# Nanobody variants against a Cellvibrionaceae DNA methyltransferase

An aspartate stands out on one helix of the target, a DNA methyltransferase from Cellvibrionaceae, placing a negative charge in a site that also holds tryptophans, leucines and arginines. All structures and binding effects described here are computed, and none has been measured.

Target sequence: MTLPSSLAPFSQRVITLLQSVPYGRVATYGAIAAAAGSPRAARQVVRLLHACSDKYQLPWHRIVNRDGEIVLSDEASRWRQARLLEAEGVSVDARGRVDLPRFGWQPPG

Starting nanobody (VHH): QLQLVESGGGLVQAGGSMRLSCAASRNIVLYPVGWHRQAPGKQRELVAKILATITDYADSVKGRFTISRDNTKNTVYLQMNSLKVEDTAVYYCAAETFTGKRTYWGQGTQVTVSS

The predicted pose of the binder on its target:
Amino acid sequence: MTLPSSLAPFSQRVITLLQSVPYGRVATYGAIAAAAGSPRAARQVVRLLHACSDKYQLPWHRIVNRDGEIVLSDEASRWRQARLLEAEGVSVDARGRVDLPRFGWQPPG
Amino acid sequence: QLQLVESGGGLVQAGGSMRLSCAASRNIVLYPVGWHRQAPGKQRELVAKILATITDYADSVKGRFTISRDNTKNTVYLQMNSLKVEDTAVYYCAAETFTGKRTYWGQGTQVTVSS
């Protein structure tokens, strides 16, 4: 998929990495940021998910925090993420956590 | 942009059945999709919603209405059985984006149930 040249290079790398997260696997915000070249930029990954997921049909439901937790701010969004993950065979526990040793995917780079 | 187009509405006798369709302009697998309705003089209300395989219904339609999806056609359906005059409304399809900050709405389709 060709991304517009008007996106910053970091944003392009993040979007490409996000699109690469496999069905039935999850990645962390920090791991995506690190693979995109800026390991301290996890909040930028969050911002890109909010701004671009609809436009580029990103698999936003496959991204969790470093503890495997679903951390979206509202309950409805957390419920949606959990349901989408479970539909892919990714178990989500009662606290909203995914078992990263089992389901985690490390981005290349 | 996601565009939603409802179809299948019209006039039906009480006790009858009708199937509404909501065709999307692109893939909607990740979107929660709902049917809403608005009767004259009333607030718009959620009737049914679907996300992946999970469905939920308003109490007033449970057992009579069924929401379903065909992802190969990017289409969500509302099968309405045992229709009542009280089901008369404009029915709208809605899809919510990531975090629910934006909702795409169709233009609506009229359902009129006559006694």

Numbering runs sequentially along each chain, with no antibody scheme applied. The aspartate is target D54, which initially forms a salt bridge with binder R26 and hydrogen bonds with binder Y31 and Y104. In CDR1, binder L30 rests against target H61 and L84. CDR2 covers the target helix bearing W79, R80 and R83, while CDR3 reaches target H50 and W60. Each mutant is made from, and compared with, the best design so far, called the parent.

1. With T99F in place, the binder is predicted to bind better. The CDR3 threonine touches only target H50, whereas phenylalanine also reaches W60 and L72. Neighbouring binder F98 gives up its own contacts with H50 and L72. The large nonpolar ring probably covers this patch better than a short, polar side chain can. This mutant becomes the parent.

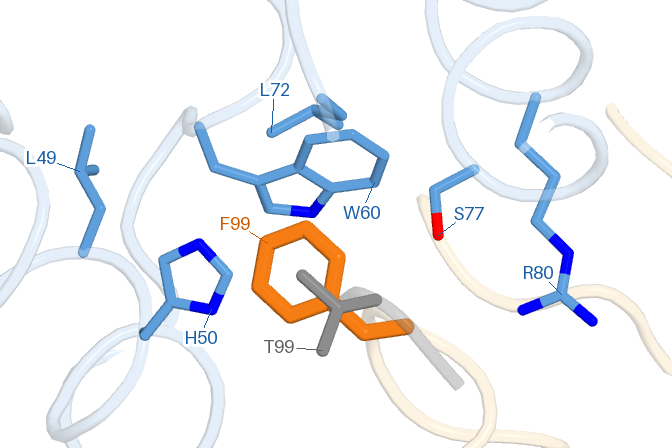
T99F, with the old side chain in gray, the new one in orange, and target residues including H50, W60 and L72 in blue. Here and below, any dashes link polar atoms that lie close in one sampled model; the text counts only contacts that most of the models share.

2. Applied to the parent, T97A is predicted to favor binding. This CDR3 residue keeps its backbone hydrogen bond to target R80 but stops leaning on D54. Binder Y104 now lies against D54, and the backbone of binder L30 gains a hydrogen bond to R80. Removing the branched side chain may let the surrounding loops settle closer. The swap is carried forward.

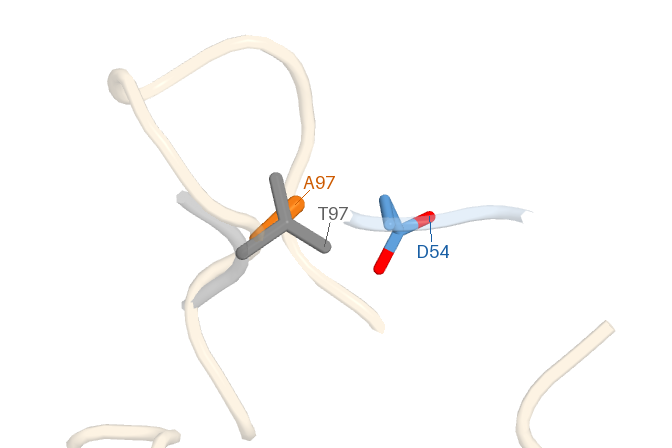
T97A beside target D54.

3. In the F98L mutant, the modelled interaction with the target is about as strong as before. Leucine keeps the CDR3 contact with target W60 and loses the one with S53. The aromatic ring therefore seems to offer little here that a smaller hydrophobic group cannot. The parent keeps F98.

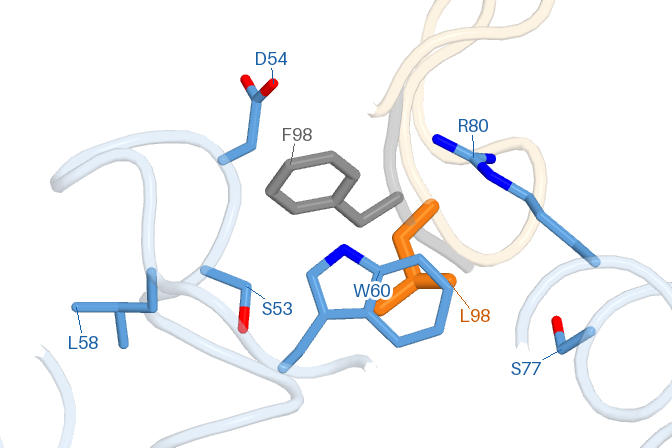
F98L among target S53, D54, W60 and R80.

4. For A52Y, predicted binding deteriorates relative to the parent. The CDR2 alanine only grazes target A87, and tyrosine sits firmly against it. Binder F98 also gains contact with target R80, and binder F99 with target L49. These added contacts do not explain the decline, though a bulky polar ring may be awkward to accommodate here. A52 stays.

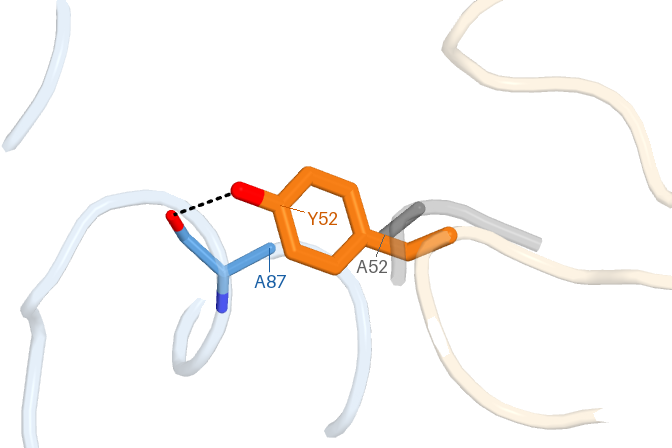
A52Y next to target A87.

5. With Y31S present, the binder's hold is expected to loosen greatly. The CDR1 tyrosine hydrogen-bonds to target D54, while serine makes no lasting contact. Binder Y104 also lets go of D54, and binder E96 loses its backbone hydrogen bond to target R80. A new bond from the backbone of binder F98 to D54 does not compensate. In this parent the cost may lie in the disruption spreading to CDR3, and Y31 is retained.

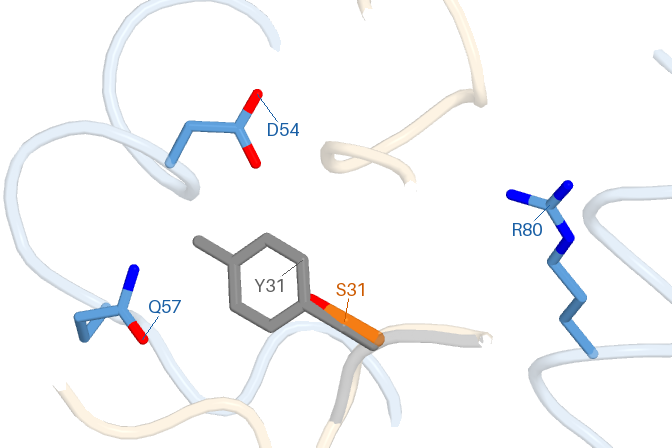
Y31S with target D54, Q57 and R80.

6. With Y31L in place, the binder is predicted to bind far worse. Leucine has no hydroxyl to offer target D54 and merely brushes it and R80. Binder Y104 again stops resting against D54, although binder F99 picks up target L49. Hydrophobic bulk appears unable to replace tyrosine in this setting, and the parent is unchanged.

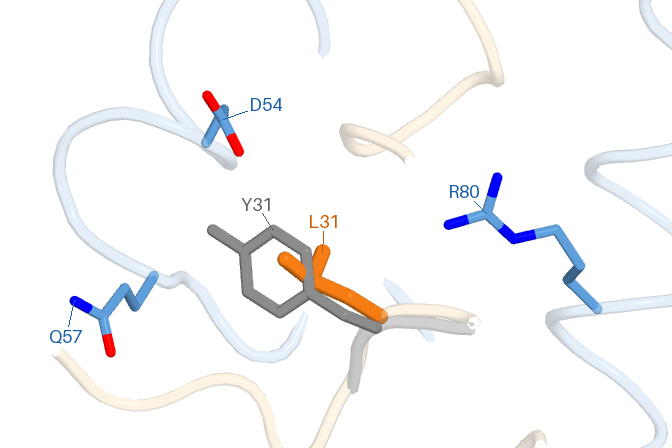
Y31L with target D54, Q57 and R80.

7. Applied to the parent, L30N strongly disfavors binding in the model. The CDR1 leucine lies against target H61 and L84, and its backbone hydrogen-bonds to R80. Asparagine keeps only the L84 contact, and the backbone bond from binder E96 to R80 disappears too. The two side chains are similar in size, which suggests that nonpolar character helps seat this loop. L30 stays.

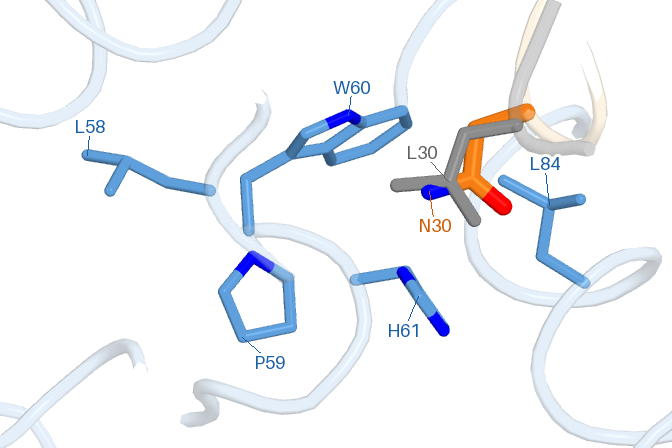
L30N near target P59, W60, H61 and L84.

8. In the F98D mutant, predicted binding is roughly preserved. Aspartate leaves target S53 and W60 and sits against the like-charged D54. Binder L30, E96 and A97 lose their backbone bonds to target R80, and binder K49 brings a positive charge near that arginine. In return, E96 forms a salt bridge with R80 and binder F99 reaches target S53. These gains may offset the losses, but the swap is not kept.

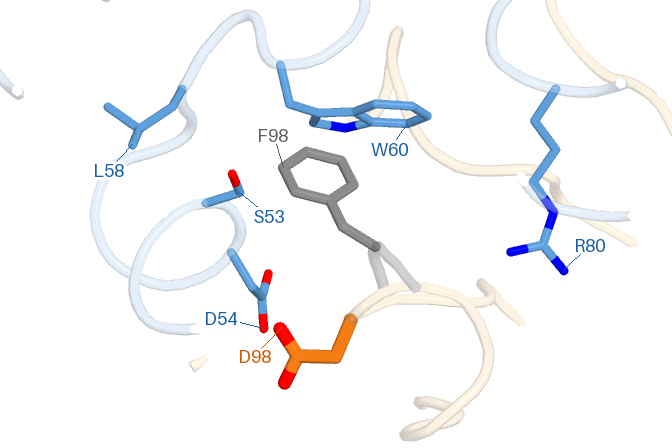
F98D among target S53, D54, W60 and R80.

9. For F98P, predicted binding improves greatly over the parent. Proline keeps the contacts with target S53 and W60 and adds D54, while binder F99 extends to target L49. Its ring restricts the backbone, so it may hold CDR3 in a shape that fits the target helix and positions the neighbouring phenylalanine. The parent now carries T97A/F98P/T99F.

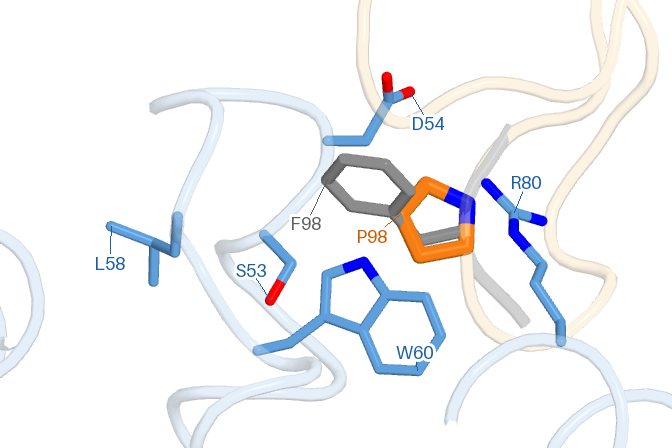
F98P among target S53, D54, W60 and R80.

10. Once F99T is introduced, the binder's hold is expected to loosen sharply. Returning to threonine keeps target H50 but gives up L49, W60 and L72, with no other contact changing. This agrees with the first mutant and suggests that proline at binder position 98 does not make the large hydrophobic side chain dispensable. F99 stays.

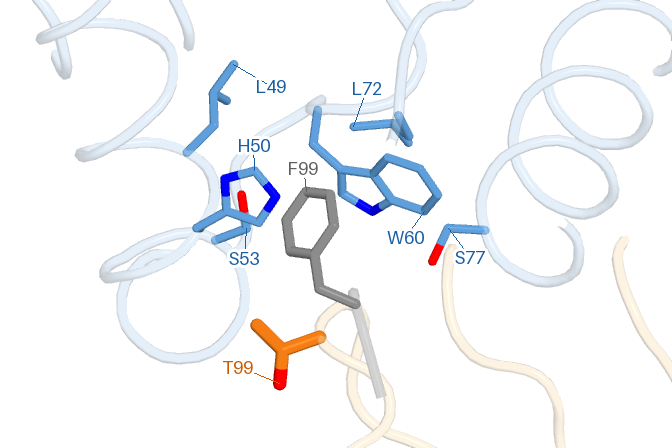
F99T facing target L49, H50, W60 and L72.

11. With P98S in place, the binder is predicted to bind worse. Serine still touches target W60 and adds hydrogen bonds to it and D54, but leaves S53. Although binder Y31 now leans on D54, that aspartate loses its salt bridge to binder R26, its hydrogen bond to binder Y104 and its contact with binder A97. The new polar bonds apparently cannot replace the fit and rigidity of proline, which is retained.

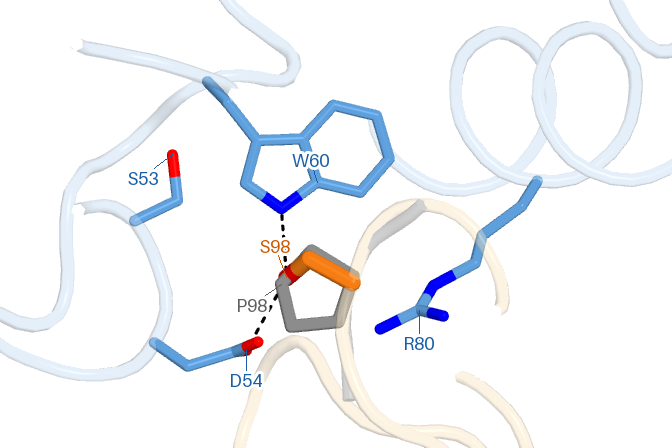
P98S among target S53, D54, W60 and R80.

12. Applied to the parent, R26L is predicted to be about neutral for binding. The CDR1 arginine forms a salt bridge with target D54, hydrogen-bonds to its backbone and lies along Q57. Leucine only skims Q57. The lost bonds may be worth little overall, as is common where water competes for charged groups. The parent keeps R26.

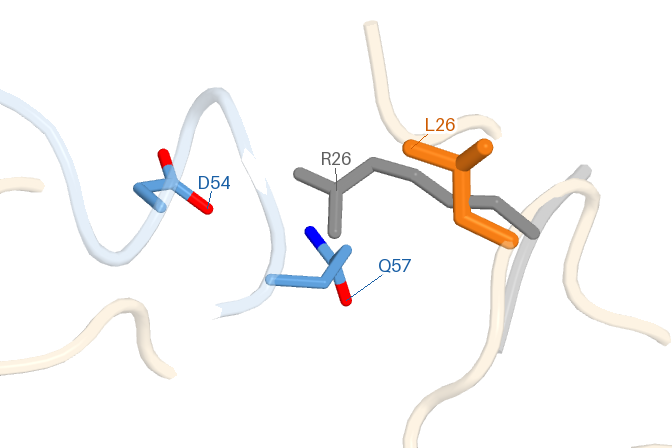
R26L beside target D54 and Q57.

13. In the Y104E mutant, the computed interaction is much weakened. The CDR3 tyrosine both rests on target D54 and hydrogen-bonds to it, whereas glutamate finds no stable partner. Binder A97, which touches D54 in this parent, loses that contact, and target S53 passes from binder P98 to F99. Charge repulsion could contribute, but losing the ring and hydroxyl may be enough. Y104 stays.

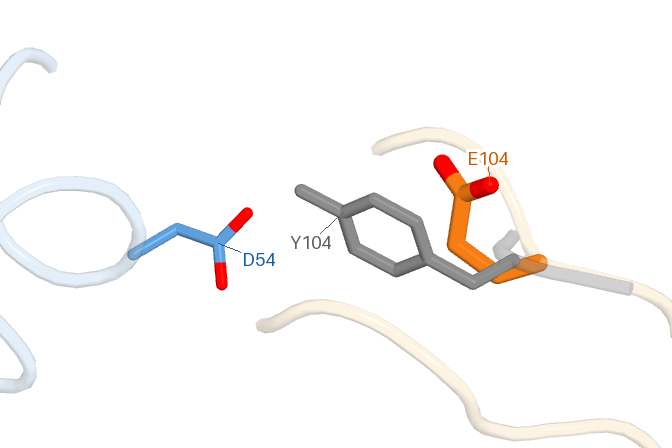
Y104E beside target D54.

14. For Y31S, now made in the parent containing P98, predicted binding remains about the same. Serine again gives up the hydrogen bond to target D54 and only grazes R80, but this time binder Y104 and E96 keep their contacts. The parents here and in mutant 5 differ only at position 98, so proline may steady CDR3 enough to make support from Y31 unnecessary. With no gain, the swap is not carried forward.

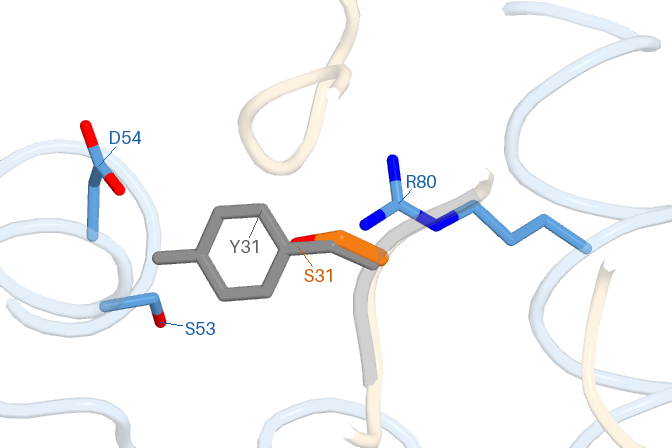
Y31S with target S53, D54 and R80.

15. With P98E present, the binder's hold is expected to loosen greatly. Glutamate leaves target S53 and W60 and scarcely meets D54, which loses its salt bridge to binder R26. As with F98D, binder L30 and E96 lose backbone bonds to target R80, E96 forms a salt bridge instead, and binder K49 lies near R80. Aspartate is compared with phenylalanine and glutamate with the much better proline, so the drop probably reflects the loss of proline more than the added charge. P98 stays.

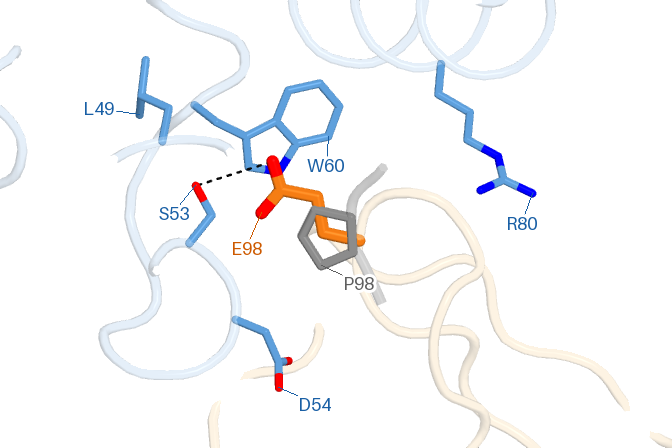
P98E among target L49, S53, D54, W60 and R80.

16. With Y104A in place, the binder is predicted to bind far worse. Alanine cannot reach target D54, binder A97 loses its contact there, and target S53 again shifts from binder P98 to F99. A neutral side chain thus reproduces the effect of glutamate, pointing to the missing tyrosine as the shared cause. The parent is unchanged.

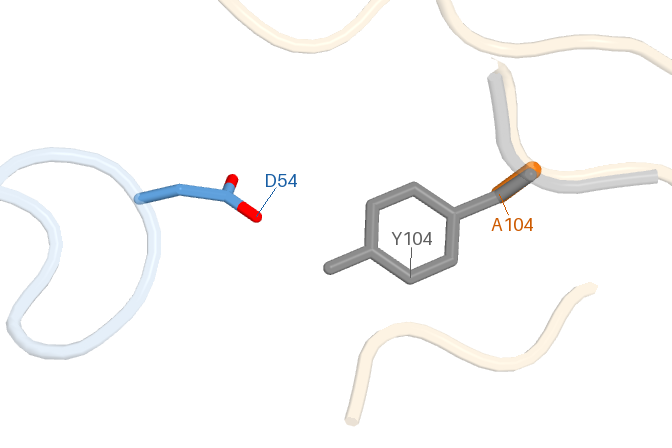
Y104A beside target D54.

The best design is mutant 9, T97A/F98P/T99F. It is predicted to bind far better than the starting nanobody, and its interface is modelled with confidence.

Final sequence: QLQLVESGGGLVQAGGSMRLSCAASRNIVLYPVGWHRQAPGKQRELVAKILATITDYADSVKGRFTISRDNTKNTVYLQMNSLKVEDTAVYYCAAEAPFGKRTYWGQGTQVTVSS

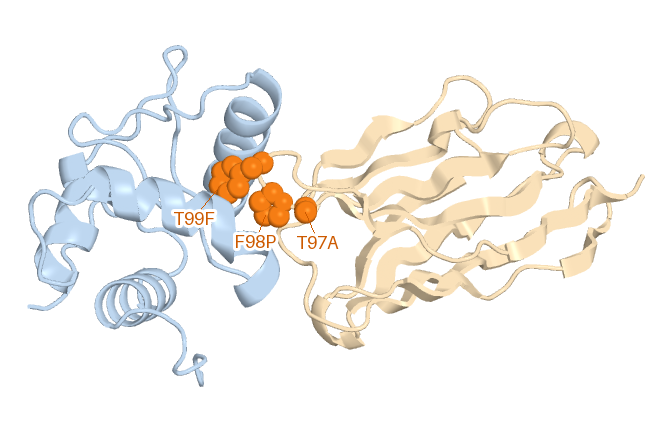
The final complex, with the target in pale blue, the binder in pale orange and the T97A/F98P/T99F side chains as orange spheres.

Against this target, the predictions favor a CDR3 with a small alanine at 97, proline at 98 against target S53, D54 and W60, and a large hydrophobic ring at 99 over target L49, H50, W60 and L72. They also favor tyrosine at binder position 104 to engage target D54, and nonpolar leucine at binder position 30 beside target H61. Backbone hydrogen bonds to target R80 and the CDR2 contacts of binder L51 and I54 add to the interface, though these CDR2 residues are untested.

Binder R26 tolerates leucine, while Y31 tolerates serine only in the parent containing P98 and is safer kept. The predictions argue against tyrosine at binder position 52, asparagine at 30, threonine at 99, alanine or glutamate at 104, and trading P98 for a polar or acidic residue, even one that adds hydrogen bonds.